Mutating a nanobody against a pomegranate DUF4219 protein

The target is the DUF4219 domain-containing protein from Punica granatum.

Target sequence: MEAGSSSFPSMAPPMFDGENYQAWVVKMIAYMEGCDLWEVLENDYEVAPLHENPTMNQIKYYKEMTTRKAKVKSCLFATVSPTIFTRIMRYGSAKAIWDFLKSEYEID

Starting nanobody, numbered sequentially along the chain: EVQLVESGGGLVQPGGSLRLSCAASGRTFSTYIMGWFRQAPGKGRELVASIFRSGSLTYYPDSVEGRFTISRDNAKRMVYLQMNSLRAEDTAVYYCAANVKGDDTDKADYWGQGTQVTVSS

The two are predicted to dock like this:
Amino acid sequence: MEAGSSSFPSMAPPMFDGENYQAWVVKMIAYMEGCDLWEVLENDYEVAPLHENPTMNQIKYYKEMTTRKAKVKSCLFATVSPTIFTRIMRYGSAKAIWDFLKSEYEID
Amino acid sequence: EVQLVESGGGLVQPGGSLRLSCAASGRTFSTYIMGWFRQAPGKGRELVASIFRSGSLTYYPDSVEGRFTISRDNAKRMVYLQMNSLRAEDTAVYYCAANVKGDDTDKADYWGQGTQVTVSS
Repeated sequence: MEAGSSSFPSMAPPMFDGENYQAWVVKMIAYMEGCDLWEVLENDYEVAPLHENPTMNQIKYYKEMTTRKAKVKSCLFATVSPTIFTRIMRYGSAKAIWDFLKSEYEID
Repeated sequence: EVQLVESGGGLVQPGGSLRLSCAASGRTFSTYIMGWFRQAPGKGRELVASIFRSGSLTYYPDSVEGRFTISRDNAKRMVYLQMNSLRAEDTAVYYCAANVKGDDTDKADYWGQGTQVTVSS
């Protein structure tokens, strides 16, 4: 444990070592909602490449949407154990990582 | 799971203004990117505005940028579209949508029934 003690003024993200997925996922969803990032996974939105001569608002939108996707992916990488990281490091998107963790660790 | 009901459409002269409202029922309104789409006769449905949960991030295509403004009131479960400087090409059925899937898409999970906006002299 370490990264959470030096993080932003808000709460630290919950760590996941492969145990008790049900408790972890509830905490992680709450964390992302508090950081205004849960839409990345819940909406699973796509960000189109900027067209030629975009408006200032379109540039702001593009930067914010892509940054949010990158933040969620970073968060998931940073909160899993090293063993789990080696299993997820090859995925290109936060959604792919999220779905993998669900399919692998959720117990019916 | 969420129901959306649009209102405020009608007939308006070019250069005029109109304000559309969308009332949402159901518990999931505050967690969705909300949007307005329009569909003119014989055309595909296109996104004209979207707004994030917090209300601070919005998107508009070039065709309406500067003329249309989306807003939301999460406490009242309302989404609004203020349309100014209306043109004949804005004539369409306007749909409120929830869980909008991006900025260059015609996809969303939930749709209203639509409200007609007609711009003619």

Every structure and binding outcome here comes from computation, not experiment.

1. The first candidate is D104Y, in CDR3, where the binder's aspartate rests against target Ala48. Basically, the mutation pushes predicted binding downward, so the starting design remains the baseline. Tyr104 still meets Ala48, but binder Leu57 leaves target Met65, and binder Tyr60 loses its backbone hydrogen bond to target Gln58. In this version of the loop, the ring may fit only by shifting the nanobody.

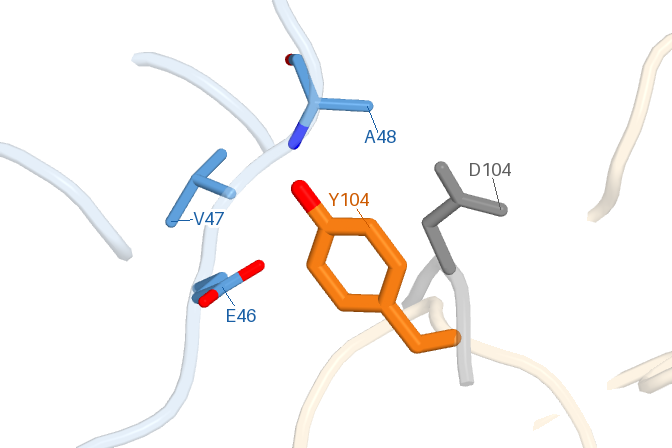
D104Y near target Glu46, Val47 and Ala48, with the old side chain gray, the new one orange and target residues blue. Only one of the repeated predictions is pictured each time, with dashes for its possible hydrogen bonds; the text counts only contacts that most of the models share.

2. S50D+G102D puts aspartates in CDR2 and CDR3. Both original residues graze target Tyr61, and the glycine also brushes target Tyr45 and Glu46. The change sharply decreases predicted affinity. No reliable pose emerges, though added negative charge plausibly sits badly beside the target's Asp44 and Glu46.

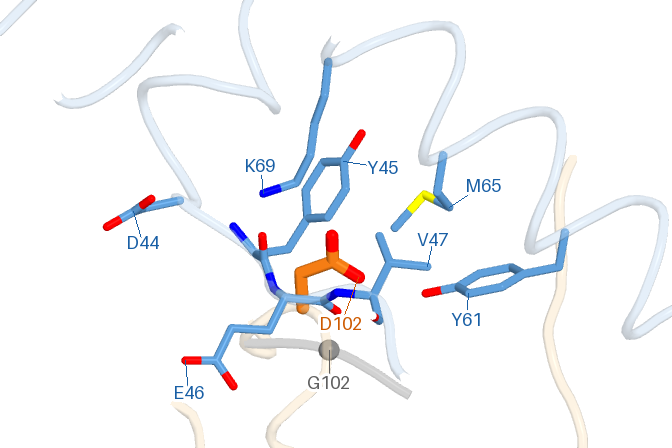
G102D overlaid on the baseline pose, near target Asp44, Tyr45, Glu46 and Tyr61.

3. Y32S removes a CDR1 ring that only skims target Glu42 and Asn43. The computed consequence for complex formation is a large loss. The nanobody has no convincing placement, which such light contacts do not explain; perhaps the tyrosine supports the shape of its own loop.

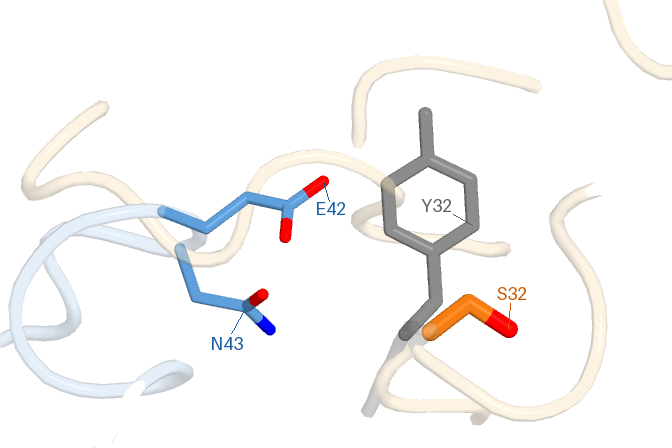
Y32S overlaid on the baseline pose, beside target Glu42 and Asn43.

4. T58Q changes a CDR2 residue whose backbone hydrogen-bonds to target Asn57. In the prediction it appears neutral, and it is not kept. Gln58 makes the same bond, although binder Asp104 slips off target Ala48. A main-chain contact presumably leaves some freedom in the side chain.

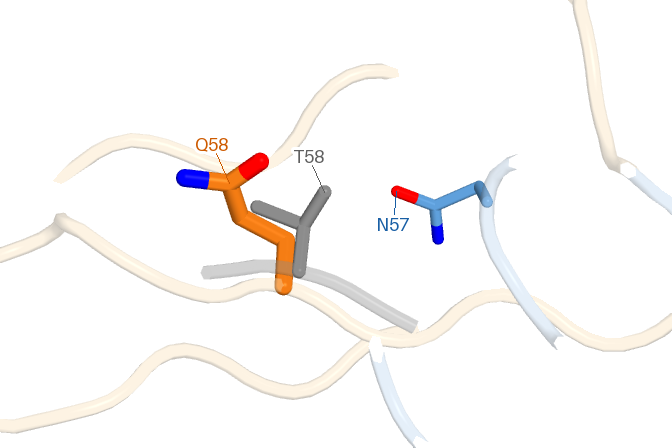
T58Q beside target Asn57.

5. F52I+D103M alters CDR2 and CDR3. Binder Phe52 lies against target Glu39, Tyr45, Met65 and Arg68, while binder Asp103 bonds to the backbone of target Ala48 and leans on target Tyr61. With these mutations the baseline is expected to be outperformed, and both carry forward. Ile52 keeps only Met65, Met103 sits against Ala48 and Tyr61, and binder Ile33 gains a backbone bond to target Asn43. Trading a carboxylate for a nonpolar chain may suit this patch of an acidic target, but neither mutation is tested alone.

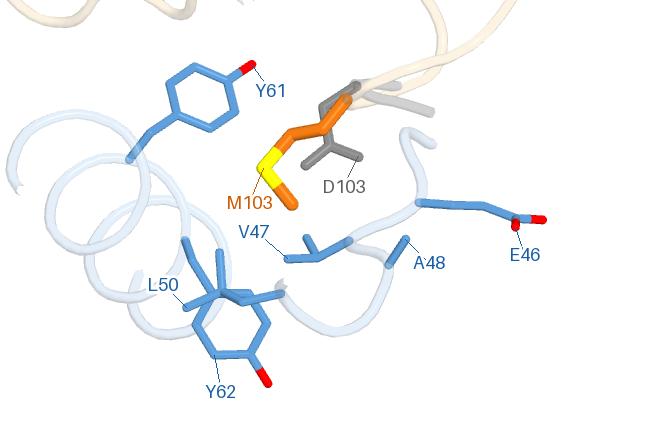
D103M among target Glu46, Ala48, Leu50 and Tyr61.

6. R53F+L57F brings aromatic rings into CDR2. Binder Arg53 forms a salt bridge with target Asp36, bonds to the backbone of target Glu33 and engages target Glu39; binder Leu57 lies along the target helix at Lys60, Tyr61, Glu64 and Met65. The pair pushes modelled binding down. Phe53 retains only a backbone bond to Glu39, Phe57 misses Met65, and the backbone bonds to target Asn57 and Gln58 disappear. Either lost polar contacts or added bulk against the helix could be responsible.

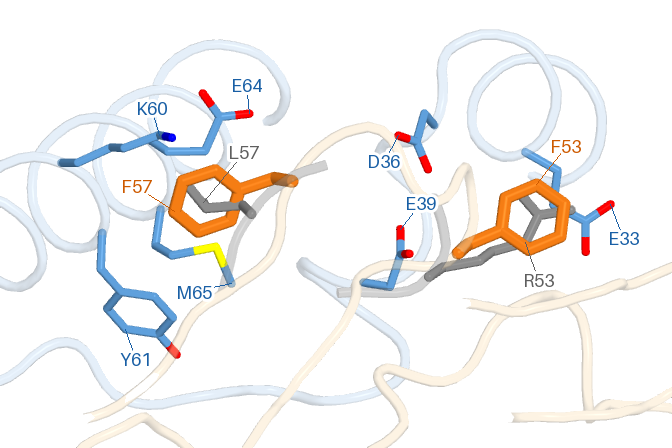
R53F+L57F with target Glu33, Asp36, Glu39, Lys60, Tyr61, Glu64 and Met65.

7. M103P+D104Y changes neighbours in CDR3, where the methionine contacts target Ala48 and Tyr61 and the aspartate now just reaches target His51. The change increases predicted affinity, and this candidate becomes the baseline. Pro103 holds Tyr61, while Tyr104 covers Ala48 and His51. Since D104Y alone is unfavourable in the starting design, context seems to matter: proline may restrain the loop so that the ring fits, though it could also help in its own right.

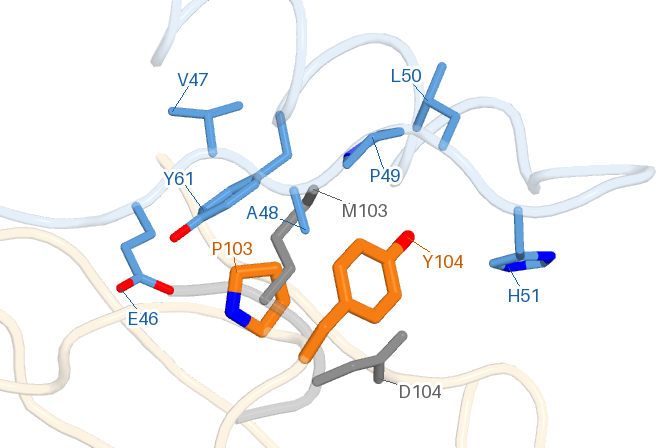
M103P+D104Y with target Ala48, Pro49, His51 and Tyr61.

8. T31I+S54R replaces a CDR1 threonine that hydrogen-bonds to target Glu42 and a CDR2 serine at the edge of target Asp36. The predicted result is a large loss of binding. Ile31 touches Glu42 and makes a backbone bond to target Asn43, and Arg54 meets target Glu33. Despite new polar contacts nearby, binder Ile33 loses Asn43 and binder Leu57 loses target Lys60. The interface seems to rearrange at a cost, which this candidate alone cannot assign to either mutation.

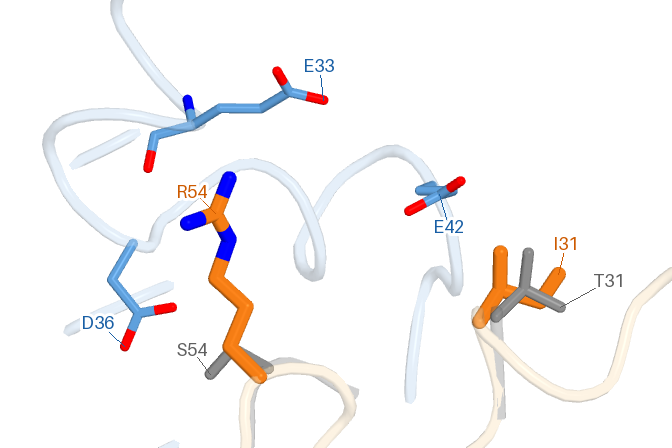
T31I+S54R near target Glu33, Asp36 and Glu42, with the old binder overlaid on the new pose.

9. T58I+V100A changes CDR2 and CDR3 residues whose backbones bond to target Asn57 and Asn43, respectively. In the model, it appears to compromise binding severely. Neither new residue holds a stable contact. Binder Ile33 and Ile52 also let go of target Asn43 and Met65, while binder Arg53 gains salt bridges to target Glu33 and Glu42. Those charge pairs apparently cannot make up for the lost backbone bonds and packing.

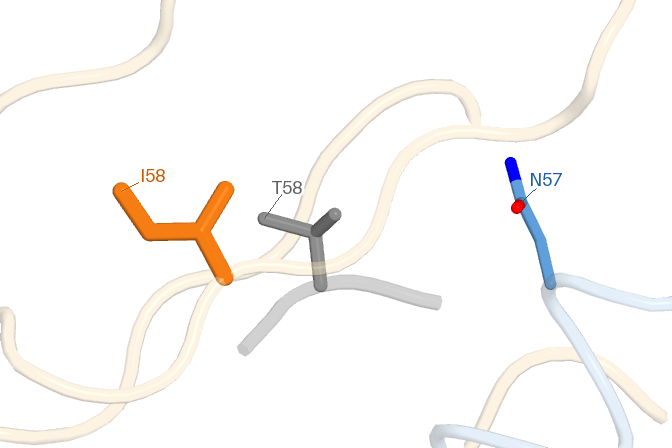
T58I beside target Asn57.

10. T31N+I52N puts asparagine in place of the CDR1 threonine bonded to target Glu42 and the CDR2 isoleucine resting on target Met65. If these go in, the baseline is predicted to remain the better binder. Asn31 makes only glancing contacts, and Asn52 bonds to target Glu39, against which binder Arg53 stops packing. Losing the hydrophobic partner for Met65 is a plausible cost, though it is not isolated.

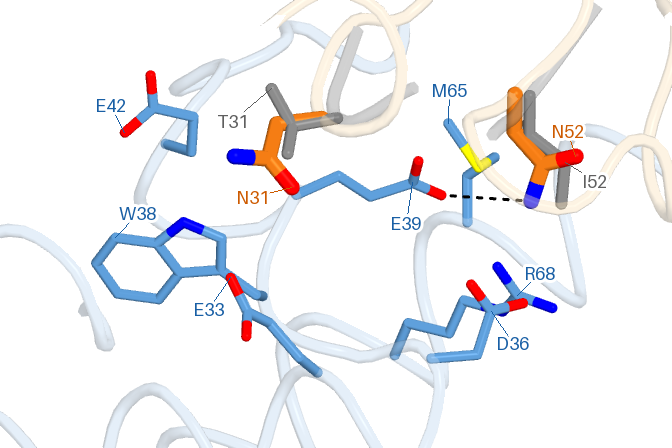
T31N+I52N with target Trp38, Glu39, Glu42 and Met65.

11. S50W+R53H acts on CDR2, where the serine grazes target Tyr61 and the arginine now holds target Glu39 through packing and a backbone bond. The pair drives computed binding far downward. Trp50 reaches target Tyr61 and Met65, and His53 bonds to target Asp36 while still touching Glu39. However, binder Thr58, Tyr60 and Asp62 lose their hydrogen bonds to target Asn57 and Gln58. The bulky indole may be wedging that stretch away from the helix.

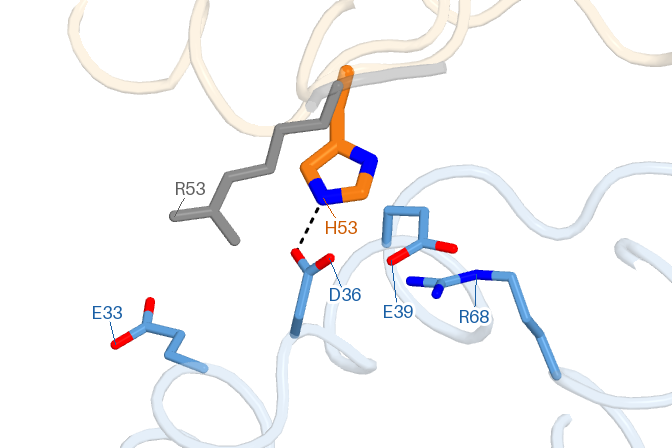
R53H among target Glu33, Asp36, Glu39 and Arg68.

12. N99S+Y104F trims CDR3, shortening the asparagine that rests on target Asn43 and removing the hydroxyl from the ring over target Ala48 and His51. The change greatly decreases expected affinity. There is no dependable pose to inspect, so it is unclear which of these modest substitutions matters.

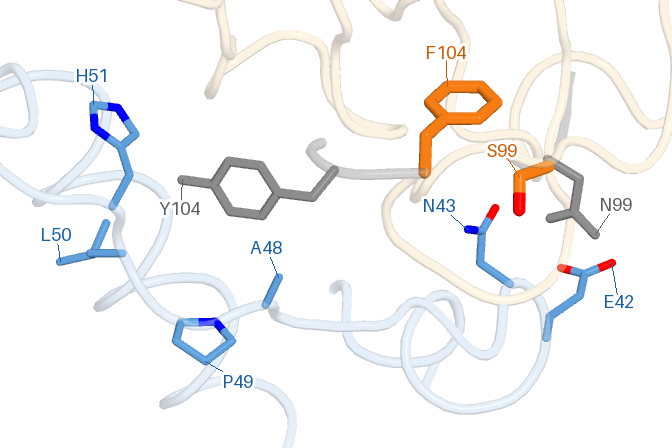
N99S+Y104F overlaid on the baseline pose, near target Asn43, Ala48 and His51.

13. N99D+Y104V revisits the same CDR3 partners of target Asn43, Ala48 and His51. The modelled consequence for the complex is a large loss. Asp99 scarcely reaches Asn43, Val104 keeps Ala48 but not His51, and binder Ile33 loses its backbone bond to Asn43. A carboxylate may be unwelcome near target Glu42 and Asp44, and valine is probably too short to stand in for the ring.

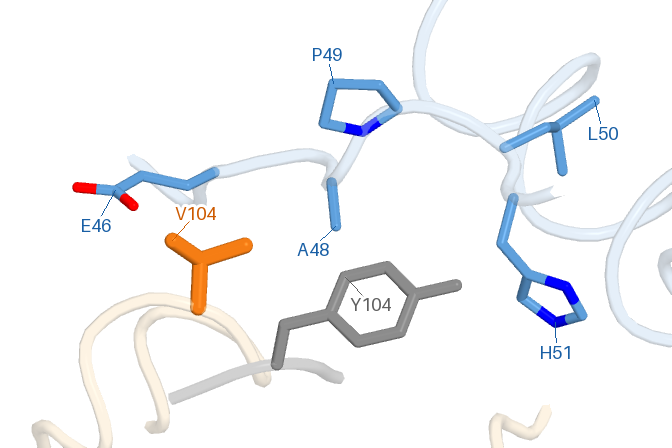
Y104V near target Ala48, Pro49, Leu50 and His51.

14. N99S+Y104D again shortens the binder's asparagine beside target Asn43, this time restoring the original aspartate in place of the ring on target Ala48 and His51. By the calculation, it appears to weaken binding badly, and no clear pose forms. Every candidate that replaces binder Asn99 fares poorly, which suggests it matters, but each also changes Tyr104.

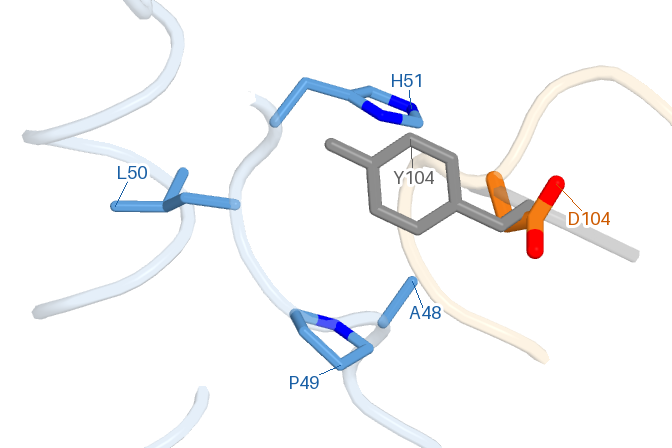
Y104D beside target Ala48, Pro49, Leu50 and His51.

15. Y59V shrinks a CDR2 side chain lying against target Gln58 and Tyr61. The baseline is expected to stay the better binder. Val59 touches the same residues, so the contacts do not explain the drop; a broad ring may simply cover the helix more fully.

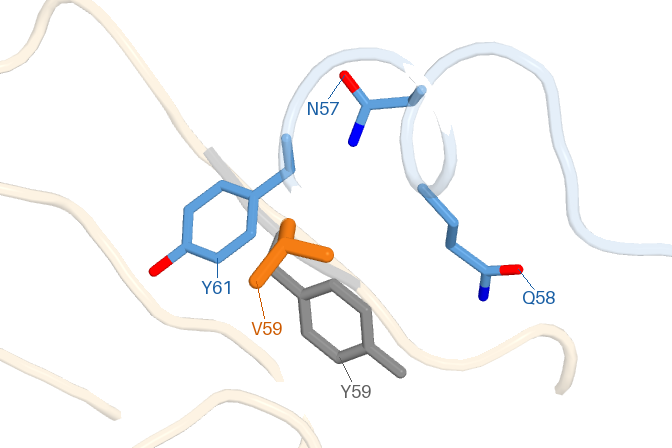
Y59V with target Asn57, Gln58 and Tyr61.

16. L57R+Y104F replaces the CDR2 leucine on target Lys60, Glu64 and Met65, along with the CDR3 tyrosine on target Ala48 and His51. Together they send predicted binding steeply down, leaving no trustworthy pose. Arginine may fit poorly where leucine meets methionine and the aliphatic stems of charged residues. Y104F also occurs in candidate 12, however, so the missing hydroxyl could contribute.

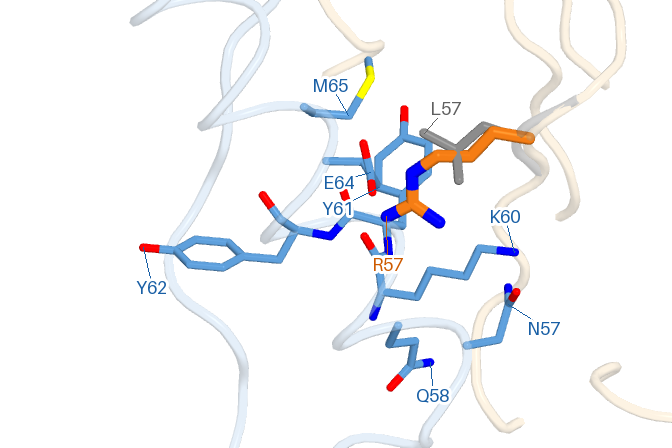
L57R overlaid on the baseline pose, near target Lys60, Tyr61, Glu64 and Met65.

17. S54P+T105E changes a CDR2 serine that brushes target Asp36 and a CDR3 threonine with no lasting target contact. The change strongly decreases modelled affinity. Neither new residue engages the target, binder Arg53 loses its backbone bond to target Glu39, and binder Glu65 leaves target Thr55. Proline may distort the adjacent backbone, and the extra negative charge may add to the cost.

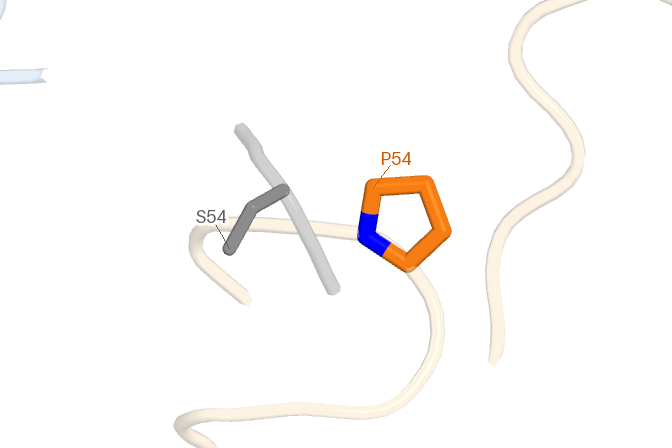
S54P with the old binder overlaid on the new pose and no target residue close enough to draw.

18. T31I, now alone, replaces the CDR1 threonine bonded to target Glu42. The predicted consequence for binding is a gain, and the mutation joins the baseline. Ile31 has no stable target contact, but its neighbour Tyr32 now hydrogen-bonds to target Trp38 and lies against both it and target Glu39, while binder Arg53 gives up its packing there. The benefit therefore looks indirect, through a resettled CDR1. It also points to S54R, alone or in combination, as the trouble in candidate 8.

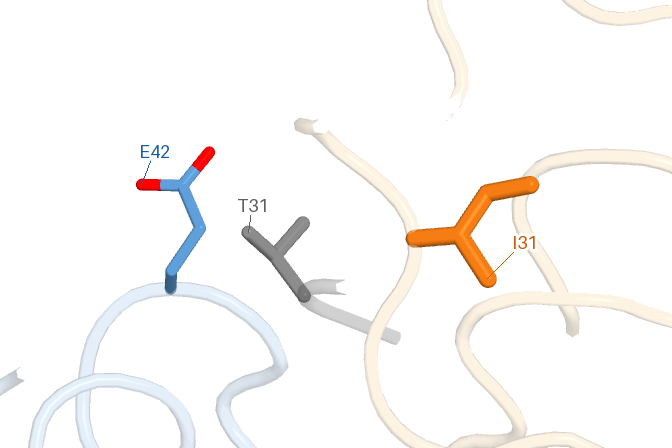
T31I beside target Glu42.

19. I33N+G102R changes the CDR1 isoleucine that contacts target Asn43 and Tyr45, with a backbone bond to the former, and the CDR3 glycine that skims target Glu46. With these mutations, the baseline is predicted to be by far the better binder. No well-defined pose results. Lost hydrophobic contact or crowding where the glycine sits could each account for that.

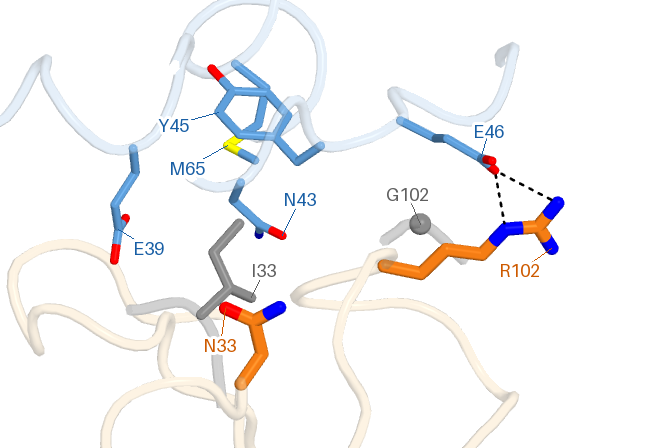
I33N+G102R with target Glu39, Asn43, Tyr45, Glu46 and Met65.

The best design overall is candidate 18, which carries T31I+F52I+D103P+D104Y. Its interface is confidently modelled, and it is predicted to bind far better than the starting nanobody.

Final sequence: EVQLVESGGGLVQPGGSLRLSCAASGRTFSIYIMGWFRQAPGKGRELVASIIRSGSLTYYPDSVEGRFTISRDNAKRMVYLQMNSLRAEDTAVYYCAANVKGPYTDKADYWGQGTQVTVSS

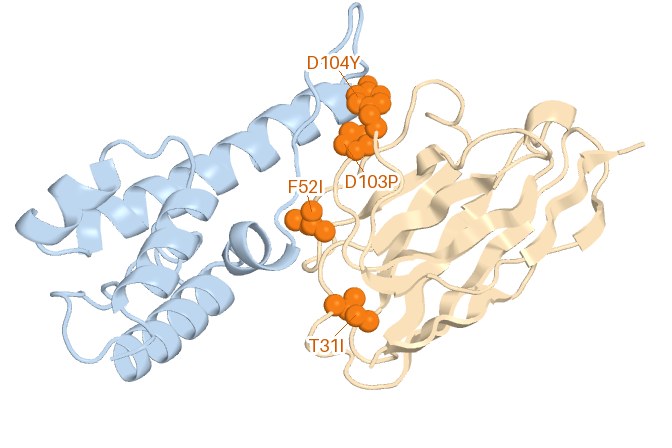
The final complex, with the target pale blue, the binder pale orange and the side chains that differ from the start as orange spheres.

For this target, the predictions favor a binder that combines backbone hydrogen bonds with well-fitted, uncharged side chains. Target Asn43 is one anchor, held by binder Tyr32, Ile33, Asn99, Val100 and Lys101. Here the preferred binder has an aromatic at 32, a hydrophobic residue at 33 and asparagine at 99, with isoleucine at 31 apparently helping Tyr32 reach target Trp38. Target Asn57 and Gln58 form another anchor, bonded to the backbones of binder Thr58 and Tyr60 and to the side chain of binder Asp62.

Along the target helix from Gln58 to Met65, the predictions favor medium-sized aliphatic residues at binder positions 52 and 57, and tyrosine over valine at 59. In CDR3 they favor Pro103 together with Tyr104, facing target Ala48.

They disfavor new acidic residues in CDR3, replacements for the binder's small Ser50, Ser54 and Gly102, and changes that gain salt bridges at the expense of the anchoring backbone bonds. Most of these preferences come from paired mutations, so the evidence for individual side chains is firmest at binder positions 31, 32 and 59.